The target is an ArsR family transcriptional regulator: MIVFAEAADEPPIDALSELPPSAKLVYKVLEYDAPLTQSQLRDRTRLTKRTTRHALSILADANVVAEEVYPPDARMRQYRPVGGGIDDDPQVG

The starting antibody Fv, with its heavy chain (HC) and light chain (LC) each numbered sequentially: VH: EVQLVESGGGVVQPGGSLRLSCVASGFTFRRYDMNWVRQAPGKGLEWVAFVYYRSSKKYYAESVRGRFTISRDDSKNTVFLQMDSLRPEDTAIYYCAKTIGYIRGRWLNNVFDHWGQGTLVTVSS VL: QSALTQPASVSGSPGQSITISCTGTSSDVGYLYSASWYRQHPGEAPKAIIFDVSKRLSGISNRFSGSKFGNTASLTISGLQAEDEADYYCAALGKNNETLFGGGTKVTVL

Predicted starting complex, target first:
């Protein structure tokens, strides 16, 4: 059974306040301009490749970012903030 | 229960305009991307337009680019399709569709888990 | 012209299995790695049945299964029943942020 995340509402302010500055910056940029690839995030934040990947990993572990395919090149990913909502388990009703 | 209710279809002459509306309920509308998909009589499905949550990005099928405008009003849980310079080949049932959204850290954009009943647009003289 | 090719029709007898193919026509069409399938009964809106190649949506019978090999996605309906008579569409992401639908397959239950 796929566990449905409790991010049905806006991400909790406390969860975001606990994040490192680089993750907060990446999250804020995504709030304005998602979807963005890692390269586009680097351009906007001026963070390094490693720092950007780490920030996204932190945001993913906190369930406040999701990845999606980058259509022009399906090997790449782009990212969006998870806006909550009800994410039904498509395998179980 | 998720519901999507389209309205605004009708009969117009070529070159005319229509504005379609889709009112959503049963989910947190502002967090989901919304699509319009059409189906000409006796034909298959054709994706028309896509609006990202918070209207951050909009995409259009080449067949409607420059003539149709998708938009949303999150305060009213409504997505719109403004259709200008209508042509006979735009005749179709127009469906509003919601993306399935977030699954295990992934966002799936080509999965429309809920559809409205559709509204008929007829472009003829 | 559809960028995803499906057979125009497939038929089977009750209780049998049928398979509907969906083949991408170009490597630039977007990969079928997250292909989805829709069923449409006459006079009704489409209903999603399969997403992410092989995962069933809630309420969809386990008689429906999906798979992919190379540039072809497949929908298999086992234990064919009269209610399965409908049009079926595959979908995938296109290179230009569009959703591409196949041309549709009419399933007839004999």
């Amino acid at each position: 059974m796929i566990v449905f995340a409790e991010a049905a509402d806006e991400p909790p302010i406390d969860a975001l306040s606990e994040l490192p500055p680089s993750a907060k910056l990446v999250y804020k940029v995504l709030e304005y301009d998602a979807p963005l690839t890692q390269s586009q995030l680097r351009d906007r934040t001026r963070l390094t490749k490693r720092t950007t990947r780490h920030a996204l990993s932190i945001l993913a572990d906190a369930n406040v970012v999701a990845e999606e395919v980058y259509p022009p090149d399906a090997r790449m990913r782009q990212y969006r903030p998870v806006g909550g909502g009800i994410d039904d388990d498509p395998q179980v009703g | 229960e998720v519901q999507l209710v389209e309205s605004g279809g009708g009969v117009v002459q070529p070159g005319g305009s229509l504005r379609l509306s889709c009112v959503a309920s049963g989910f947190t509308f502002r967090r989901y991307d919304m699509n319009w998909v059409r189906q000409a009589p006796g034909k298959g499905l054709e994706w028309v337009a896509f609006v990202y949550y918070r209207s951050s990005k909009k995409y259009y099928a080449e067949s409607v680019r420059g003539r149709f405008t998708i938009s949303r009003d999150d305060s009213k849980n409504t997505v719109f399709l403004q259709m200008d310079s209508l042509r006979p080949e735009d005749t179709a049932i127009y469906y509003c569709a919601k993306t399935i959204g977030y699954i295990r850290g992934r966002w799936l954009n080509n999965v429309f888990d809920h559809w409205g009943q559709g509204t008929l647009v007829t472009v003829s003289s | 012209q559809s960028a995803l090719t499906q057979p125009a029709s497939v038929s089977g007898s009750p209780g049998q299995s049928i398979t509907i193919s969906c083949t991408g026509t170009s490597s630039d069409v977007g990969y079928l790695y997250s292909a989805s399938w829709y069923r449409q009964h006459p006079g009704e809106a489409p209903k999603a049945i399969i997403f992410d190649v092989s995962k069933r949506l809630s309420g969809i019978s386990n008689r429906f299964s999906g798979s992919k090999f190379g540039n072809t996605a497949s929908l298999t309906i086992s234990g064919l029943q009269a209610e399965d008579e409908a049009d079926y569409y595959c979908a995938a992401l296109g290179k230009n942020n569009e959703t591409l639908f196949g041309g549709g397959t009419k399933v007839t239950v004999l």

All structures and binding effects described here are computed predictions, not measurements.

The first variant makes the edit LC K95M, at a CDR-L3 lysine that only grazes target P71 and P72. It underperforms the starting design in silico, so the start remains the running best. The variant has no reliable placement on the target. Since methionine keeps much of lysine's length, the missing charge is a possible cause.

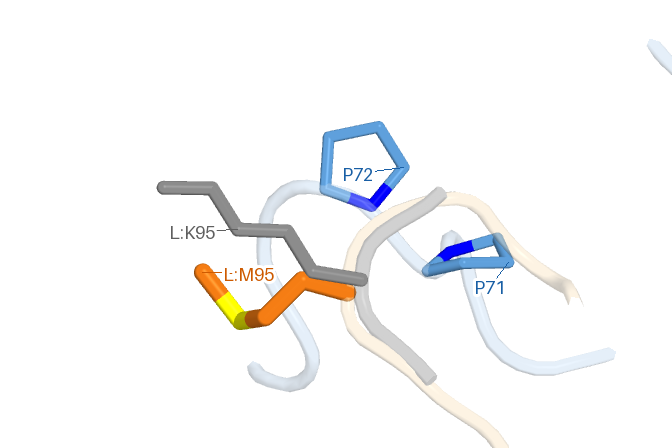
LC K95M beside target P71 and P72, with the old side chain in gray, the new one in orange and target residues in blue. In every panel, a dashed line is a polar contact in that particular model; the text counts only contacts that most of the models share.

Next is HC Y32F + HC Y52F + HC R104L. HC Y52 rests against target P35 and R80 and hydrogen-bonds to target E68, while HC Y32 and HC R104 just reach target D87 and I2, respectively. The calculation disfavors the combination. Its bound geometry is uncertain; phenylalanine cannot make the bond to target E68, but any of the three edits could contribute.

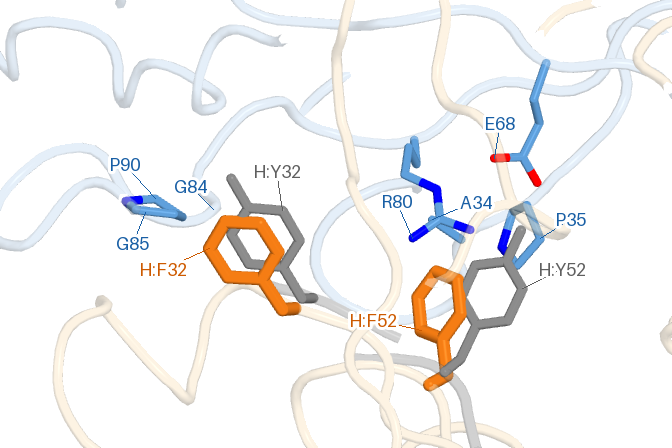
HC Y52F and HC Y32F, with target residues including P35, E68 and R80.

LC G30A adds a methyl group at a CDR-L1 position with no persistent target contact. This variant is expected to be a stronger binder and becomes the running best. The alanine makes no lasting contact either, so the interface does not explain the gain. It may restrict the loop's flexibility in a useful way.

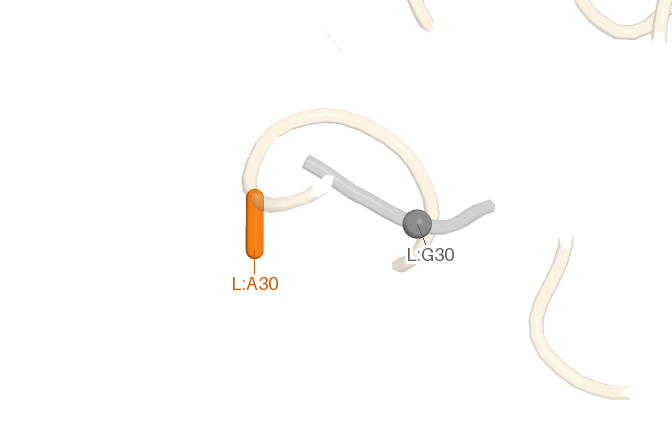
LC G30A, with no target residue near enough to be drawn.

On that background comes HC Y102V + HC W107I + LC K95R. In CDR-H3, HC Y102 hydrogen-bonds to target N63 and lies against target A66, V82 and I86. HC W107 pairs its backbone with that of target E67 and leans on target R80 and V82. LC K95 skims target P71 and P72.

The variant outperforms the running best in silico, and all three edits are carried forward. HC V102 retains target A66 and V82, HC I107 keeps the backbone pairing while meeting target A66 and R80, and LC R95 stays peripheral. The binder shifts: HC Y53 leaves target P81, and HC R54 gains a salt bridge to target E31 and hydrogen bonds to target Y27 and the D9 backbone. Smaller, β-branched side chains may suit this target strand and let CDR-H2 settle more favorably, though no single edit can take the credit.

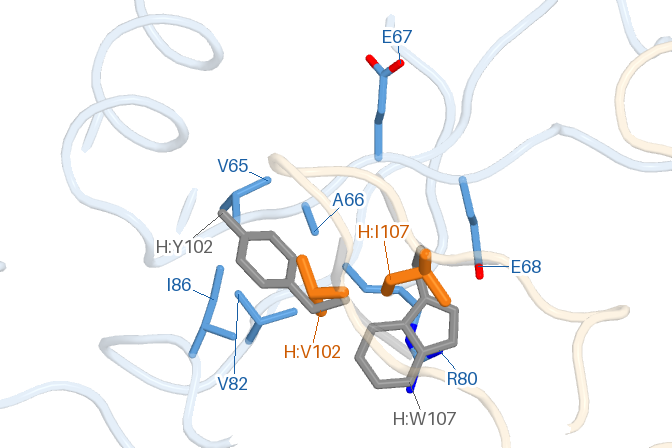
HC W107I and HC Y102V among target A66, E67, R80, V82 and I86.

HC K57T + LC Y33R changes a lysine that hydrogen-bonds to the target A34 backbone and contacts target P35, along with a tyrosine resting on target V69. The expected result is a much weaker binder, and no dependable complex emerges. Threonine may be too short to replace the lysine, and arginine may be a poor partner for a nonpolar valine.

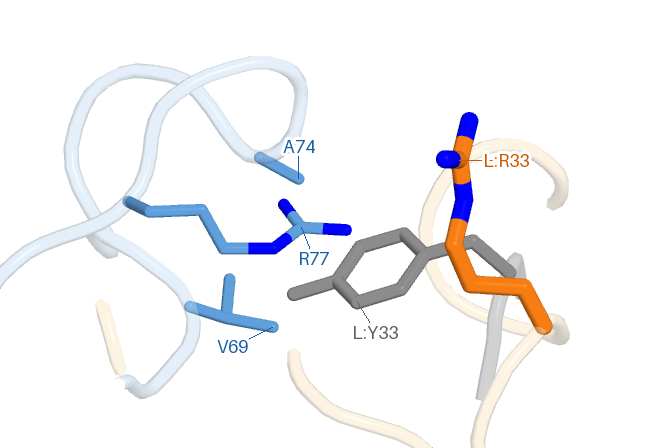
LC Y33R near target V69, A74 and R77.

HC N110W replaces a CDR-H3 asparagine that has no regular contact with the target. The calculation strongly disfavors it and cannot place the binder with confidence. Lost contacts offer no explanation, but the large indole may crowd the interface or distort the loop.

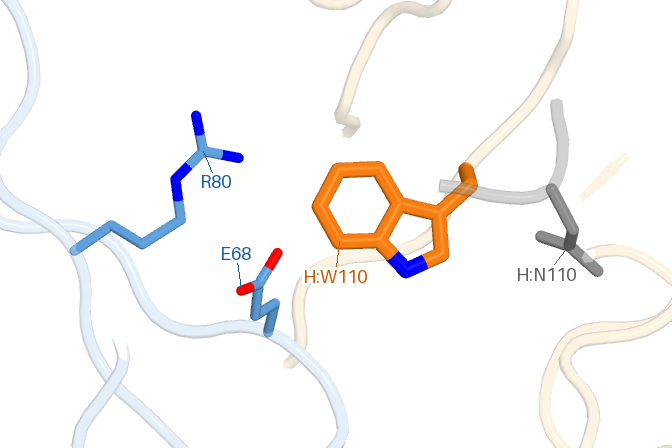
HC N110W with target E68 and R80.

In HC Y32L + HC Y59W + HC I107V, the first tyrosine has no stable target contact and the second brushes target P35. The isoleucine sits against target A66 and R80 and pairs with the target E67 backbone. This set underperforms in silico. HC V107 keeps the pairing and target R80 but trades target A66 for E68, and neither of the other new residues holds a contact. As the binder moves, HC Y52 gains a hydrogen bond to target R80 and HC Y53 reaches target P81, while HC R30 loses its salt bridge and HC R54 its hydrogen bond to target D9. The losses plausibly outweigh the gains.

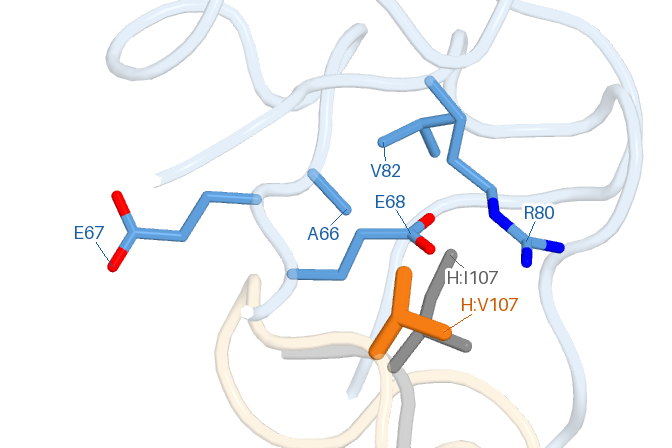
HC I107V beside target A66, E67, E68, R80 and V82.

HC R54W + HC K57W + LC L93W puts tryptophan at three contact positions. HC R54 engages target D9, Y27, E31 and P81, HC K57 meets target A34 and P35, and LC L93 lies across target V69 and P71. The variant underperforms by a wide margin in silico, with no trustworthy binding geometry. Removing the salt bridge to target E31 and adding so much bulk are both likely costs.

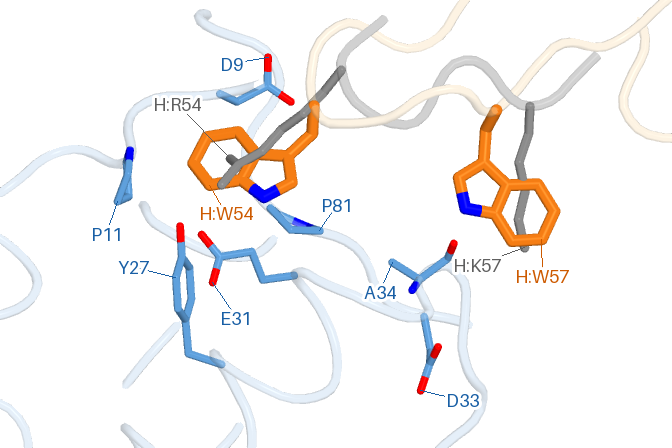
HC R54W and HC K57W, with target residues including D9, Y27, E31 and A34.

HC K57M + LC R56N alters the same lysine at target A34 and P35, plus a CDR-L2 arginine in glancing contact with target G93. The pair is heavily disfavored by the calculation, and its contacts cannot be assigned. Methionine lacks lysine's charged, hydrogen-bonding amine, as do the threonine and tryptophan tried here. That suggests the amine matters, although each substitution comes with other edits.

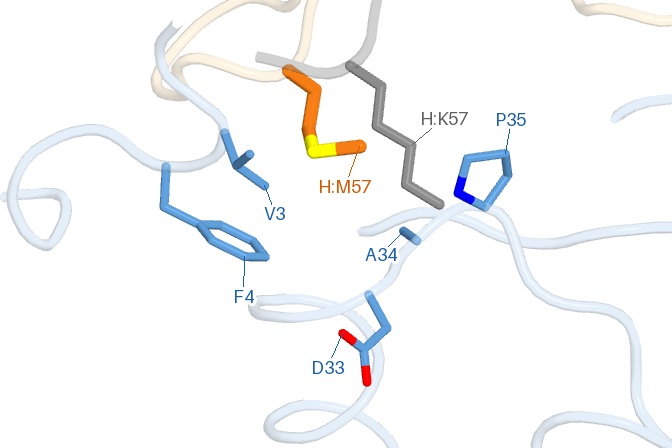
HC K57M near target D33, A34 and P35.

LC R95N changes the arginine at the fringe of target P71 and P72. A weaker binder is expected. Asparagine touches the prolines just as lightly, but elsewhere HC K57 loses its packing with target P35 and LC F51 with target V92, while HC D74 moves away from the like-charged target D9. Together with LC K95M, this suggests that a positive charge helps here, perhaps through longer-range attraction to an acidic target.

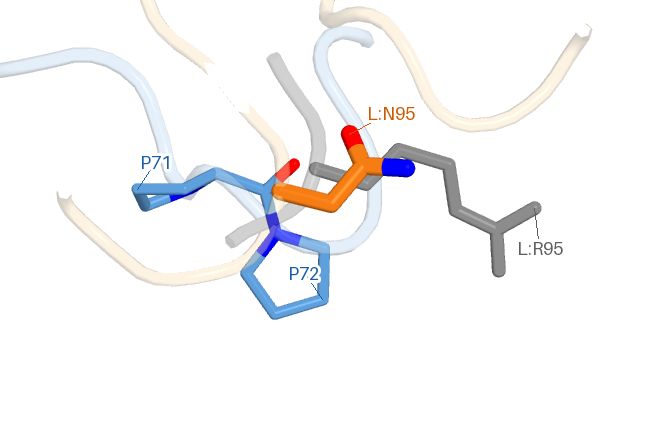
LC R95N beside target P71 and P72.

LC L93M + LC G94L edits a leucine contacting target V69 and P71 and a glycine that just reaches target P71. The calculation disfavors this variant. LC M93 keeps the proline but loses target V69, and LC L94 gains nothing over glycine. The branched leucine at LC position 93 probably fits this nonpolar patch better, though the loop may also need its glycine.

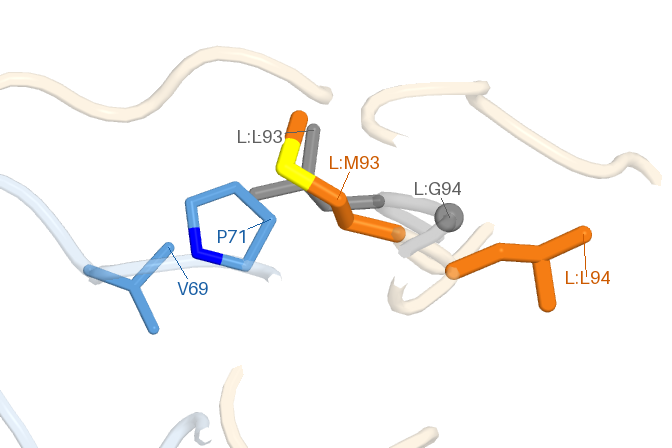
LC L93M and LC G94L with target V69 and P71.

HC R106G + LC Y33F replaces an arginine lying along target E67 and the tyrosine on target V69. In silico it falls far short of the running best, and its position on the target is unresolved. Glycine removes the side-chain contact and may loosen the stretch of CDR-H3 that pairs with the target strand. A role for the tyrosine hydroxyl cannot be excluded.

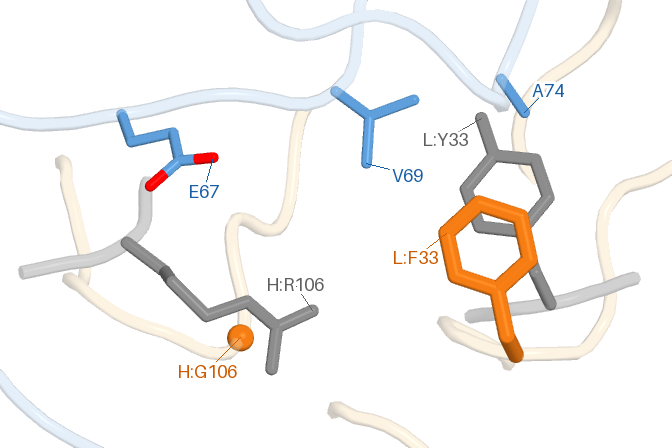
LC Y33F and HC R106G with target E67, V69 and A74.

HC Y52F, now alone, removes the hydroxyl that bonds to target E68 from a ring set against target P35 and R80. The variant is expected to bind more weakly. The ring contacts survive and HC I107 picks up target E68, but the hydrogen bond is gone, as is the one between HC R54 and target Y27. The hydroxyl therefore appears useful, possibly also for positioning CDR-H2.

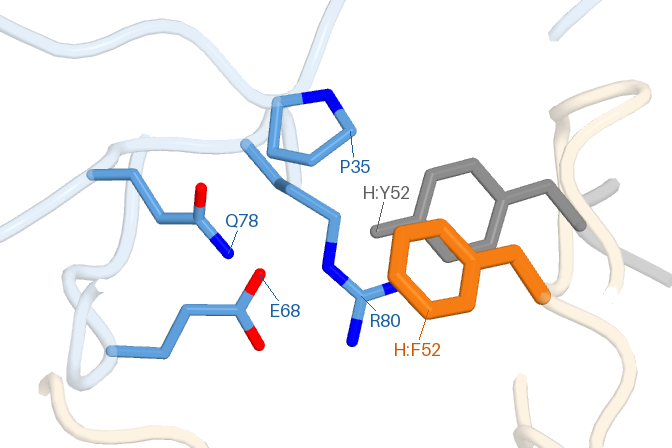
HC Y52F among target P35, E68, Q78 and R80.

HC S55I + LC S34Y enlarges two serines, neither in sustained contact with the target. The calculation favors the pair, which joins the running best. HC I55 nestles against target A34 and R80, while LC Y34 covers target V69 and hydrogen-bonds to target R77. The binder repositions, so that HC R31 meets target G84 and HC R54 bonds to the target G83 backbone, at the cost of the bonds from HC R30 and HC R54 to target D9. Filling unused space on both chains likely repays that loss, although the share of each edit is unknown.

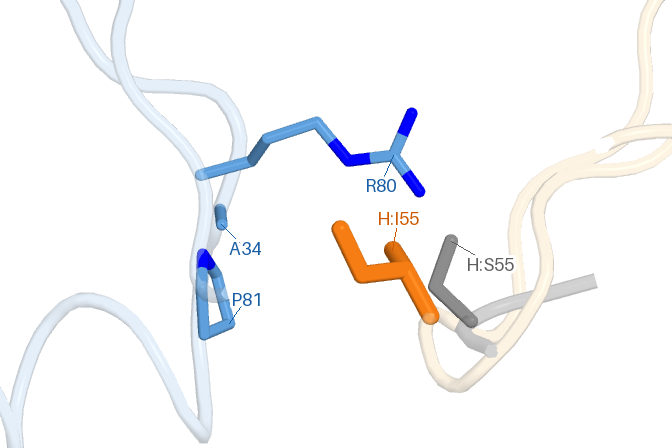
HC S55I beside target A34, R80 and P81.

HC I55G + LC L93S + LC G94L changes the isoleucine at target A34 and R80, the leucine on target V69 and the glycine bordering target P71. This is expected to be a far weaker binder. No convincing complex is predicted, and stripping nonpolar contacts from both chains at once is a reasonable explanation.

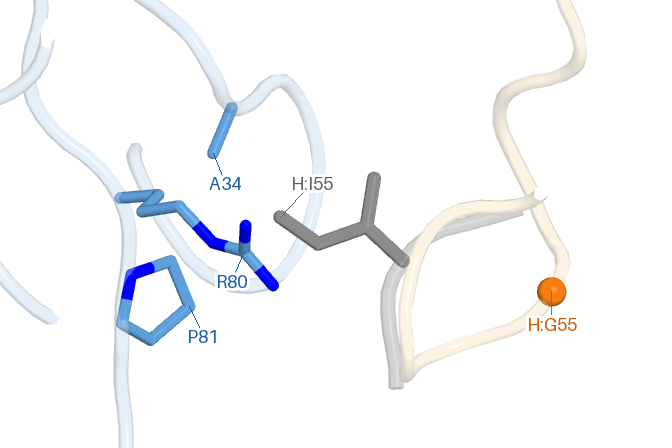
HC I55G with target A34, R80 and P81.

In HC I55D + HC V102I + LC N97V, the old residues contact target A34 and R80, target A66, and target P71, respectively. The variant underperforms sharply in silico and has no well-defined placement. Aspartate could in principle pair with target R80, but may instead bury a charge where nonpolar packing is preferred. Extra bulk at HC position 102 or the loss of the LC amide could also be responsible.

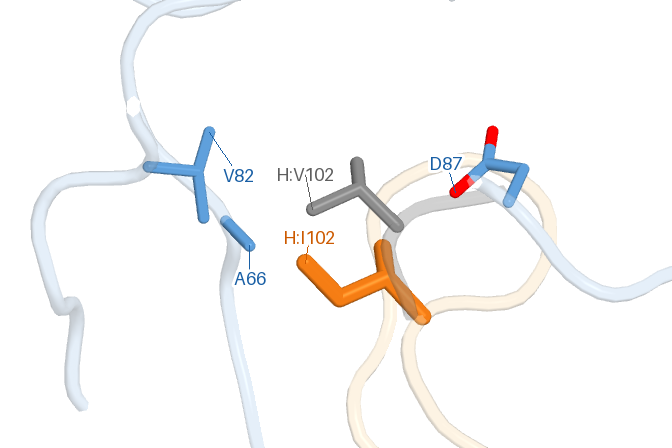
HC V102I near target A66, V82 and D87.

HC R30K + HC R31Y + HC Y53F spans CDR-H1 and CDR-H2. HC R30 grazes target G84. HC R31 forms a salt bridge with target E10, bonds to the target A8 backbone and lies over target G83 and G84. HC Y53 contacts target R80 and V82, with hydrogen bonds to target R80 and G83.

The variant performs about level in silico, and the running best is unchanged. HC K30 holds no contact, HC Y31 keeps only target G83, and HC F53 keeps its packing without the hydrogen bonds. In the shifted complex LC Y33 reaches target R75, while HC R54 loses a bond to target V82 and HC I55 leaves target R80. The contacts do not readily explain the tie; these polar interactions may add little over bonding to water.

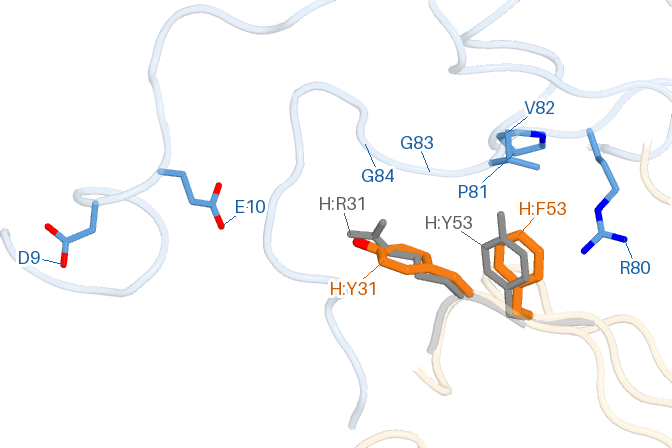
HC R31Y and HC Y53F, with target residues including E10, R80, V82 and G83.

HC N109F + LC Y31N replaces an asparagine hydrogen-bonded to target E68 and a tyrosine that bonds to the backbone of target P71 and P72 while resting on target A74. The calculation disfavors it. HC F109 lies against target E68 and V69, and LC N31 has no lasting contact. The binder moves, adding a salt bridge from HC R30 to target D9 and contacts from HC Y52 to target E68 and LC L93 to target P71, but breaking the HC R54 bond to target G83. These gains apparently do not replace the lost hydrogen bonds.

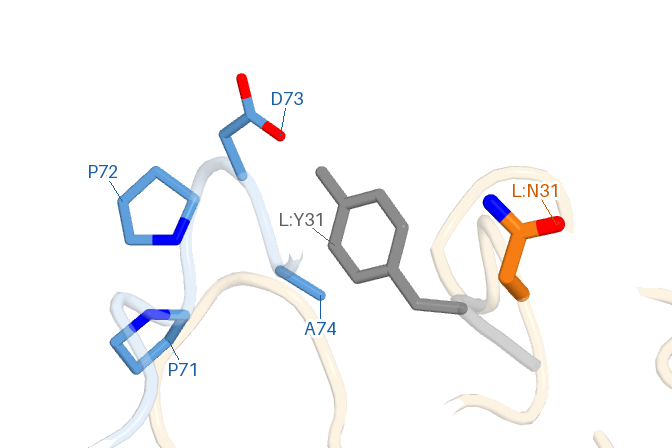
LC Y31N beside target P71, P72, D73 and A74.

The best design overall carries HC S55I + HC Y102V + HC W107I + LC G30A + LC S34Y + LC K95R. It is expected to be a much stronger binder than the start, and its interface is predicted with moderate confidence.

Its sequence: VH: EVQLVESGGGVVQPGGSLRLSCVASGFTFRRYDMNWVRQAPGKGLEWVAFVYYRISKKYYAESVRGRFTISRDDSKNTVFLQMDSLRPEDTAIYYCAKTIGVIRGRILNNVFDHWGQGTLVTVSS VL: QSALTQPASVSGSPGQSITISCTGTSSDVAYLYYASWYRQHPGEAPKAIIFDVSKRLSGISNRFSGSKFGNTASLTISGLQAEDEADYYCAALGRNNETLFGGGTKVTVL

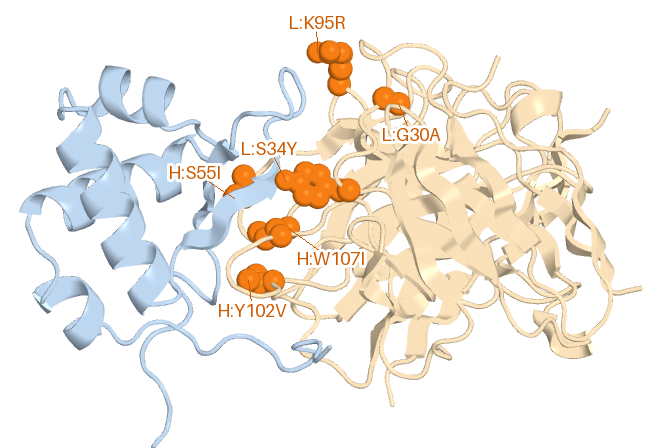
The whole final complex, with the target in pale blue, the binder in pale orange and side chains that differ from the start as orange spheres.

The predictions favor a binder that pairs with the target strand at E67 and surrounds target R80. HC G105 and HC I107 supply the backbone pairing, and compact branched residues at HC positions 102 and 107 do well as part of a combined change. Target R80 takes a salt bridge from HC D33 and packing from HC Y52, Y53, I55 and I107. Target E68 takes hydrogen bonds from HC Y52 and HC N109, with the tyrosine hydroxyl supported by an isolated edit. Long basic side chains appear preferred at HC R54, facing target Y27 and E31, and at HC K57, beside target P35.

On the light chain, the predictions favor nonpolar cover for target V69 from LC Y34 and LC L93, with tyrosine hydrogen bonds from LC Y34 to target R77 and from LC Y31 to the target P71 and P72 backbone. Alanine at LC position 30 and a positive charge at LC position 95 are favored despite little or no direct contact.

HC positions 30, 31 and 53 tolerate the one set of substitutions tried. The calculation disfavors tryptophan at HC position 110 and removal of the HC Y52 hydroxyl. On the less direct evidence of combined edits, it also argues against replacing the basic residues at HC positions 54 and 57, putting glycine or aspartate at HC position 55, removing the HC R106 side chain, or changing LC Y31, Y33 or L93.